# A nanobody meets an ABM domain, one side chain at a time

The starting design is a nanobody that sits against its target, an ABM domain-containing protein, using its CDR3 loop and part of its framework. All structures and binding outcomes here are computed predictions, and none has been checked by experiment.

Target sequence: MSQSLESKTGTDGPVTVIKRYTVPADEADYFVEVYQENARIMSTQPGFLRSRLHRPLADAPEVRFVHIAEWTSGTALDKATGNPEWHASLQRMFDDPGLHITSEPASYRVVVELRPS

Starting nanobody: QVQLQESGGGLVQPGGSLRLSCAASGFTFSDNNMGWVRQAPGEGREWVSAIDKDGGTTYYADSVKGRFTIARDNVKNTLYLLMDSLKSDDTAVYYCARIFSGINPGDFGDYYWGQGTQVTVSS

Modelled complex:
Amino acid sequence: MSQSLESKTGTDGPVTVIKRYTVPADEADYFVEVYQENARIMSTQPGFLRSRLHRPLADAPEVRFVHIAEWTSGTALDKATGNPEWHASLQRMFDDPGLHITSEPASYRVVVELRPS
Amino acid sequence: QVQLQESGGGLVQPGGSLRLSCAASGFTFSDNNMGWVRQAPGEGREWVSAIDKDGGTTYYADSVKGRFTIARDNVKNTLYLLMDSLKSDDTAVYYCARIFSGINPGDFGDYYWGQGTQVTVSS
């Protein structure tokens, strides 16, 4: 993570991870299957709130998925990314000869939130 | 089996220098971006520096710019961190990292890291 993992001691509030995956269209369905195992591991970690994998509505030769995950804190996320099972799953995904994917992860905090009135 | 073995840590006085090394195996080193992450006691992990697979692009955290130099040897499958002008704030476990994403500022990298090597800067 290029940003400071701790801007303040004692951990901040909720963190959102947004990760863009670029996947050849003929690999997209297989990618979703592989993604599910990786996501399942994260879903068992303390502080995980939810995640969604979004597929573009428009067709394209490369499918640009967007993963959006919510965590209770940066500390919880940091501990989860240290999980060995997660690491093994991540390596299998990127070393899979049937997948030619790239990823662009970033972490965010909520600065504005609106709800239905 | 992917392995990242860090070495070269130790105890050093403020203003001193260290050279960290990371021997990599189990993957094609020259096809991968690499970097260094550190973690001080009781704190989260902070990435320190990164270098792209060809060595053409580097990143340094603001706190280490001008003092640390990242380098790679794609023949020996080895990553280095040359650390000069060390400060007490540099005390941490330093981890070699295999980076699956880009290394530009703002990227939250998917990383795999080794077991780490301790660097202690103390008078």

Residues are numbered sequentially along each chain, without an antibody numbering scheme. In CDR3, F100 rests on the target's helical residues L90, Q91 and F94, Y112 lies against H87 and Q91, and R98 forms a salt bridge with D95. D110 reaches the target's strands, pairing with K19, while S101 touches P105. From the framework, R45 engages the target's D78 and T81, W113 covers T81, G82 and H87, and V2 meets Q91.

## The middle of CDR3 and a site in CDR1

What does D107->P do? This CDR3 aspartate only grazes the target's P105. The variant is predicted to bind far better and becomes the current lead, so the proline is carried forward. It brushes the target's E6, S7, K8 and S107. Elsewhere, the binder's S101 gains contact with target S103, and R45 loses its hydrogen bond to the backbone of target D78. Such light contacts hardly explain the gain, but removing a negative charge near E6 may help.

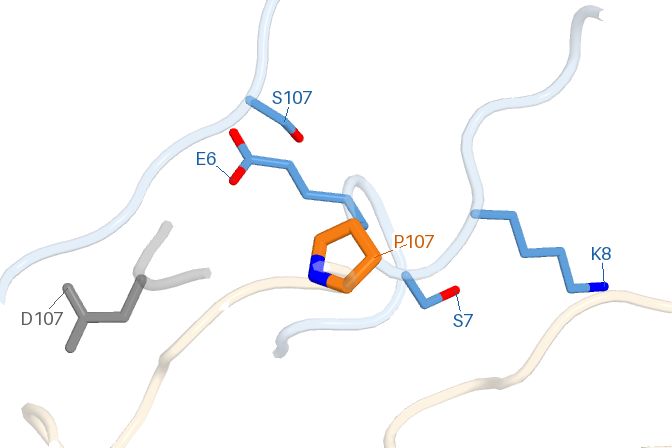
D107->P, with the old binder laid onto the new pose, the old side chain gray, the new one orange, and target residues E6, S7, K8 and S107 blue. Dashes in these pictures mark polar contacts in a single prediction; the text follows the consensus of the predictions, so the two can differ.

How does G106->Y fare next door? The glycine has no lasting contact with the target. The predicted effect is strongly negative. The variant cannot be placed reliably on the target, perhaps because the loop needs glycine's backbone freedom or has no room for a ring.

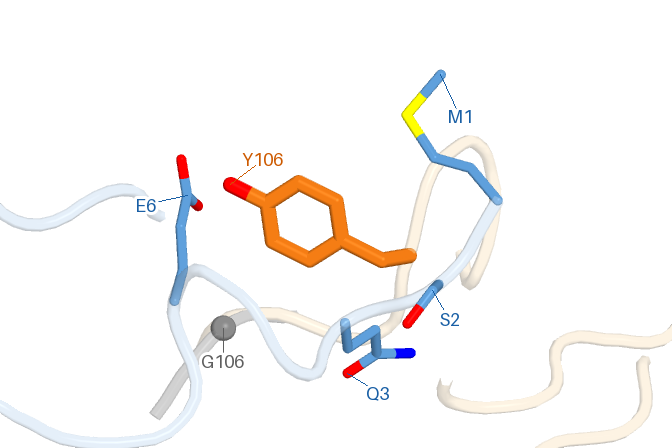
G106->Y, with the variant laid onto the earlier design's pose, beside target residues M1, S2, Q3 and E6.

Does G26->K, over in CDR1, make a difference? This glycine also lacks a steady partner on the target. Predicted binding is essentially unchanged, and the current lead keeps G26. The lysine finds no partner either, so its charge probably lies too far from the interface to matter.

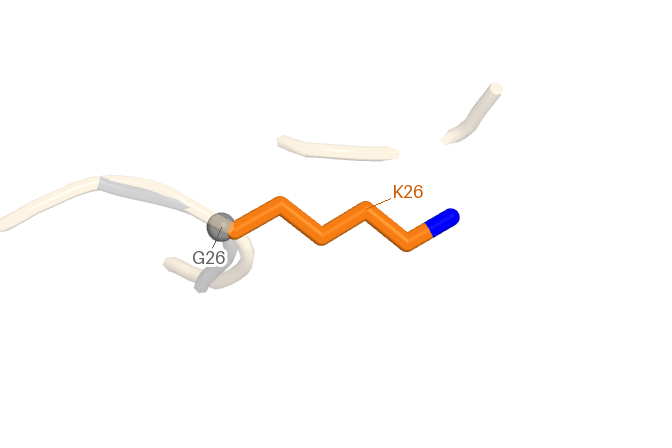
G26->K, with no target residue close enough to be drawn.

## Where CDR3 meets the helices and strands

What happens with F100->I? In the current lead, the phenylalanine lies against the target's L90 and F94. With isoleucine, the nanobody is predicted to bind far worse. No dependable binding pose emerges. Isoleucine is hydrophobic too, but its short, branched shape probably cannot cover this patch as a flat ring does.

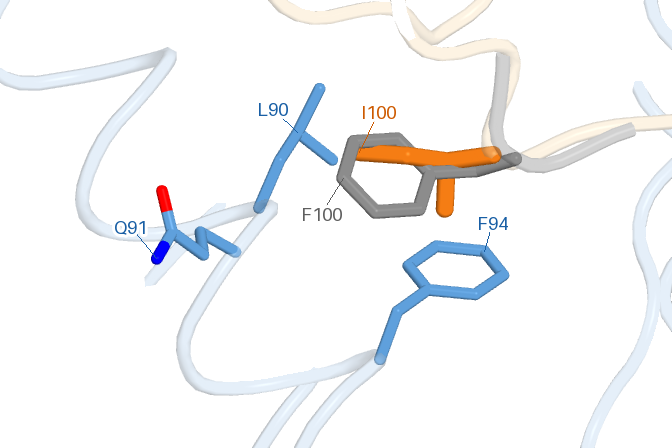
F100->I, shown with target residues L90, Q91 and F94.

And F108->Q? In the current lead, this ring nestles against the target's T9 and the helical residues G74, L77 and D78. The replacement has a large negative predicted effect. Glutamine touches the target's A106 and S107 instead, and the binder's R45 loses its salt bridge to D78 and its hydrogen bond to T81. New contacts elsewhere, including with the target's M1 and Q3, apparently cannot make up for leaving the helix.

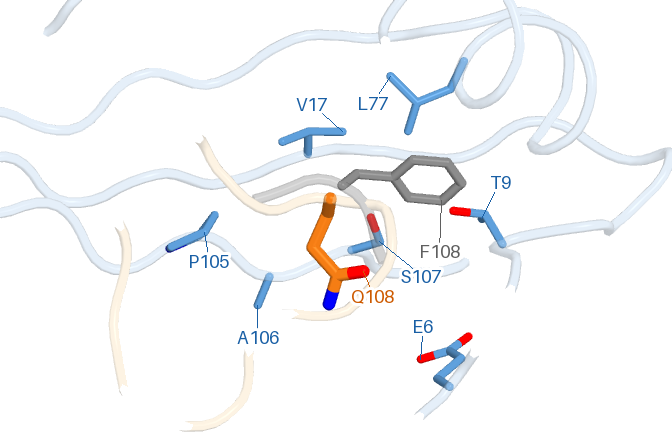
F108->Q, shown with target residues including T9, L77, A106 and S107.

What follows from P107->Y? The proline makes only glancing contact with the target's E6, S7, K8 and S107. This variant is predicted to bind much worse. Tyrosine settles against the target's V17, P105 and A106, and the pose shifts: the binder's R45 loses its salt bridge to D78, S101 leaves S103, and D110 leaves F94. The bulky ring seems to win its own contacts at the expense of the surrounding fit.

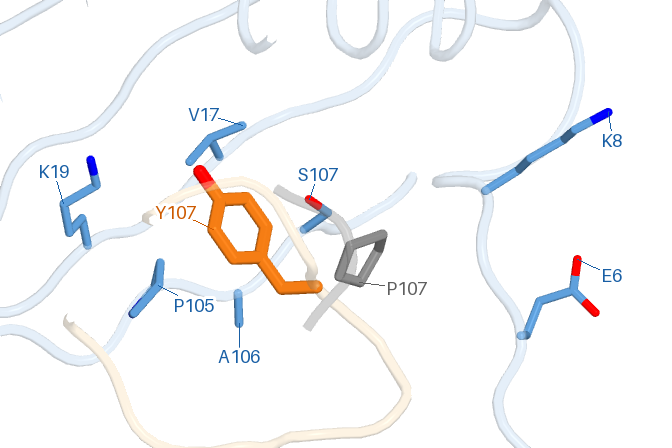
P107->Y, shown with target residues including V17, P105 and A106.

How does the interface respond to F100->T, which replaces the ring lying on the target's L90 and F94? Predicted binding is far worse. As with isoleucine, the nanobody finds no convincing placement. Both a polar and a nonpolar branched residue fall short here, which suggests that the ring's size and shape matter.

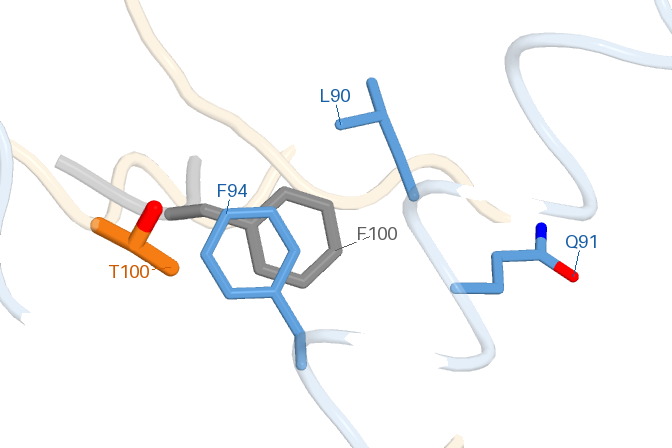
F100->T, shown with target residues L90, Q91 and F94.

What about F108->M, a flexible nonpolar chain in place of the ring that meets the target's T9, G74, L77 and D78? The predicted effect is negative, though less so than with glutamine. Methionine keeps T9 and L77 but gives up G74 and D78, while the binder's G56 and T58 gain backbone hydrogen bonds to target M1. It appears to supply only part of the ring's packing.

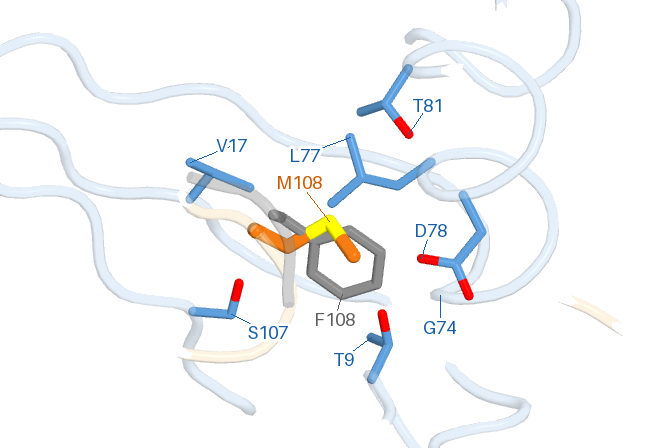
F108->M, shown with target residues including T9, G74, L77 and D78.

Where does F108->T land? It puts a small polar residue in place of the same ring, the partner of target T9, G74, L77 and D78. The variant is predicted to bind worse. Threonine touches only the target's S107, and the binder's S101 loses S103, although new hydrogen bonds form elsewhere. Every replacement tried at 108 sheds helix contacts, a likely shared cause, but the contacts do not clearly explain why threonine costs less than glutamine.

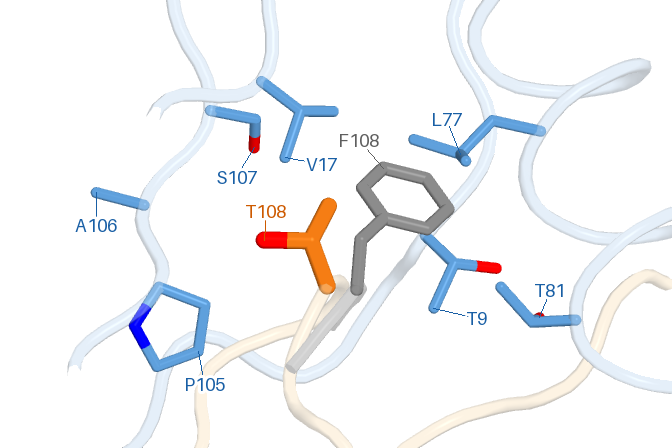
F108->T, shown with target residues including T9, L77 and S107.

## Along CDR3, from the target's N-terminus to H87

Does N104->L change anything? The asparagine skims M1, S2 and Q3 at the target's N-terminus. Predicted binding gets worse. Leucine merely brushes Q3, and the binder's R45 regains its hydrogen bond to the backbone of target D78. A polar residue may suit this lightly engaged position better, though such faint contacts leave the cause uncertain.

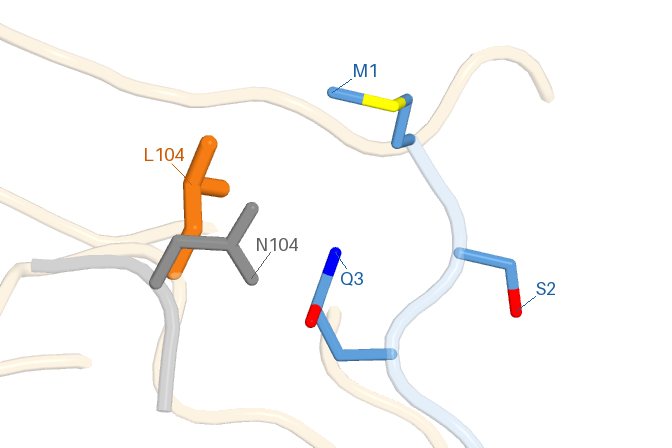
N104->L, shown with target residues M1, S2 and Q3.

What is the effect of D110->L? The aspartate forms a salt bridge with the target's K19, hydrogen-bonds to S103, and sits against L90 and F94. The predicted effect is sharply negative. The variant has no well-defined pose. Leucine is roughly similar in shape, so the likely loss is the carboxylate and its polar pairings.

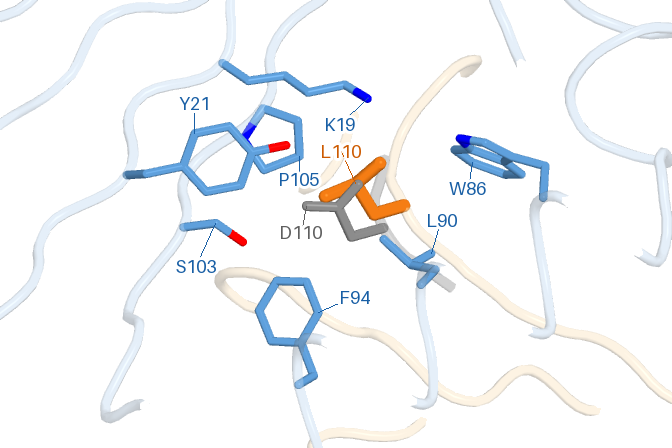
D110->L, shown with target residues including K19, L90, F94 and S103.

How does Y112->N turn out? The tyrosine leans on H87 and Q91, a turn apart on a target helix. The nanobody is predicted to bind worse. Asparagine still touches H87 and even hydrogen-bonds to it, but no longer reaches Q91. The new bond is probably worth less than packing across both residues.

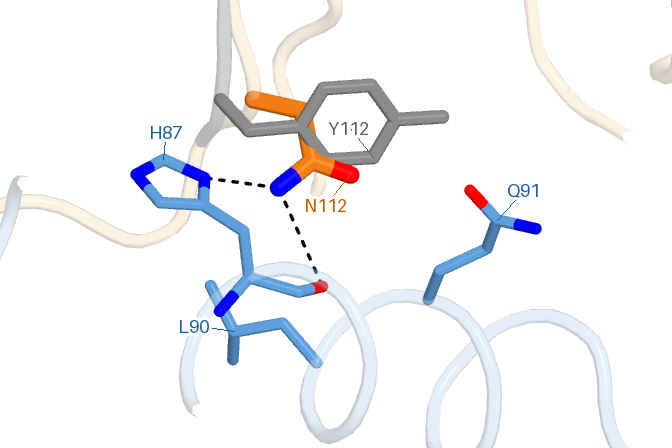
Y112->N, shown with target residues H87, L90 and Q91.

What comes of P107->L, where proline lightly touches the target's E6, S7, K8 and S107? Predicted binding stays about level, and the current lead keeps proline. Leucine rests against E6, and the binder's D110 gains contact with target Y21. Proline's rigidity therefore seems dispensable, and a nonpolar side chain of moderate size may be enough.

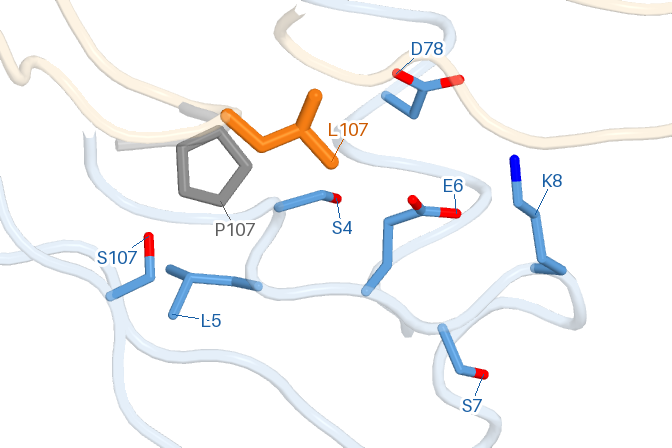
P107->L, shown with target residues including E6, S7, K8 and S107.

What does G102->V bring? The glycine only just reaches the target's S103. The variant is predicted to bind far worse. No trustworthy pose is found, so there are no new contacts to interpret. As at 106, a side chain may crowd the loop or prevent a backbone shape that glycine allows.

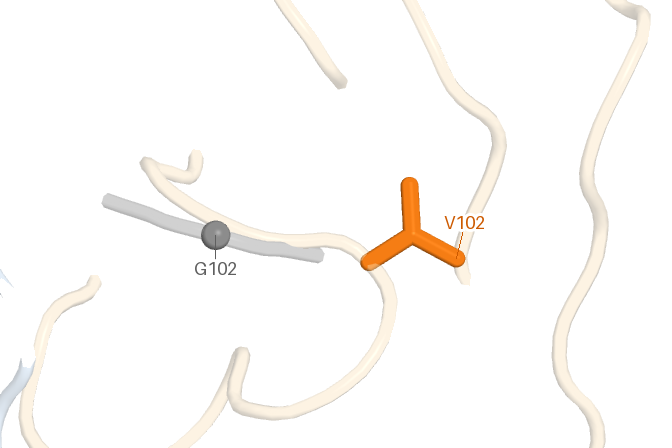
G102->V, with the variant laid onto the earlier design's pose and no target residue close enough to be drawn.

How about D110->S? The aspartate pairs with the target's K19, bonds to S103 and contacts L90 and F94. Here the predicted effect is strongly negative. The complex has no reliable arrangement. Serine can form hydrogen bonds but is shorter and uncharged, so together with the leucine result, this points to a need for the charge opposite K19.

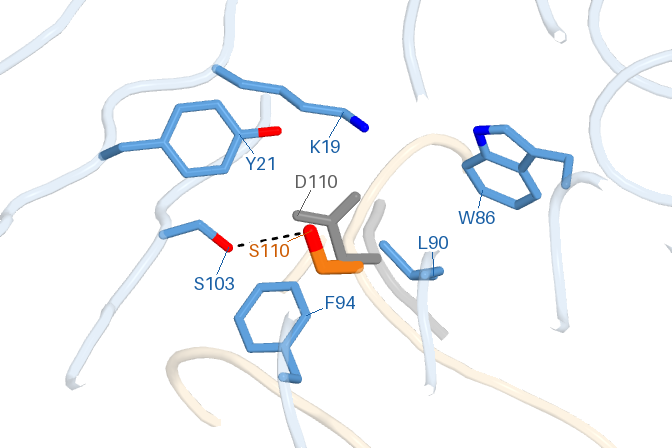
D110->S, shown with target residues including K19, Y21 and S103.

What happens with Y112->L, in place of the ring that spans the target's H87 and Q91? The variant is predicted to bind better and becomes the current lead. Leucine keeps both partners, whereas asparagine loses Q91. A compact nonpolar side chain may fit this helix more comfortably than tyrosine, though the unchanged contacts do not explain the gain.

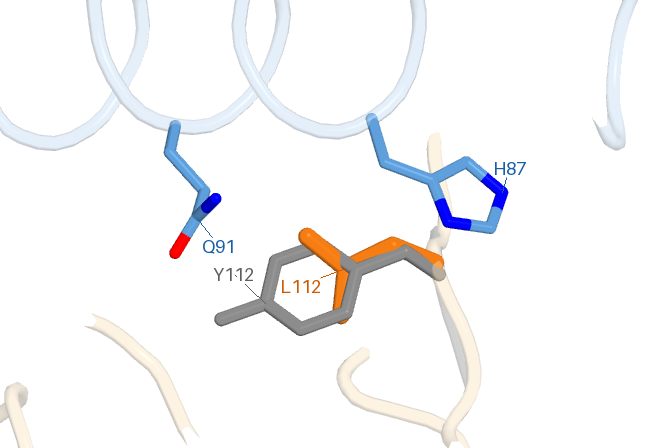
Y112->L, shown with target residues H87 and Q91.

## The whole interface

The best design overall carries D107->P and Y112->L, and is predicted to bind far better than the starting nanobody.

Final nanobody: QVQLQESGGGLVQPGGSLRLSCAASGFTFSDNNMGWVRQAPGEGREWVSAIDKDGGTTYYADSVKGRFTIARDNVKNTLYLLMDSLKSDDTAVYYCARIFSGINPGPFGDYLWGQGTQVTVSS

Its interface is modelled with confidence. F108 lies against the target's V15, G74, L77 and D78, and D110 hydrogen-bonds to Y21 as well as S103. The target's N-terminus also joins in, with M1 against the binder's Y59 and N104, S4 against E46, and L5 against P107.

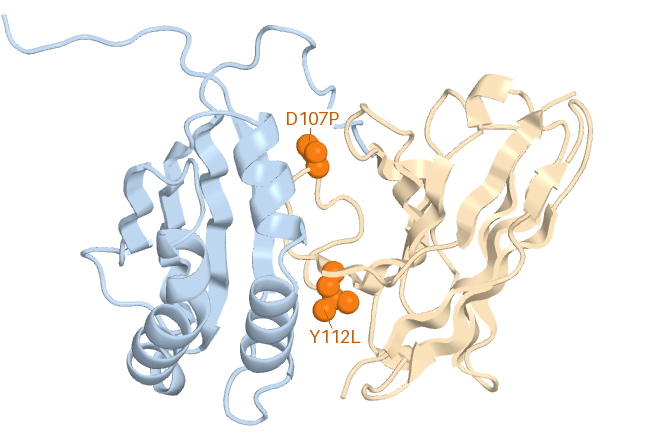
The whole final complex, with the target pale blue, the binder pale orange, and the side chains changed by D107->P and Y112->L as orange spheres.

Against this target, the predictions favor a CDR3 anchored by phenylalanine at 100, on the target's L90 and F94, phenylalanine at 108, on the helix around L77, and aspartate at 110, opposite K19. They also favor moderately sized nonpolar residues nearby: proline or leucine at 107, and leucine at 112 across the target's H87 and Q91. The binder's R45, R98 and W113 contact the helices in both the starting and final designs, though no variant tests them.

The predictions argue against giving up either phenylalanine, removing the charge at 110, placing aspartate or tyrosine at 107, or using leucine at 104 or asparagine at 112. They also favor keeping glycine at 102 and 106, where larger residues are costly even though the glycines themselves make little or no contact with the target.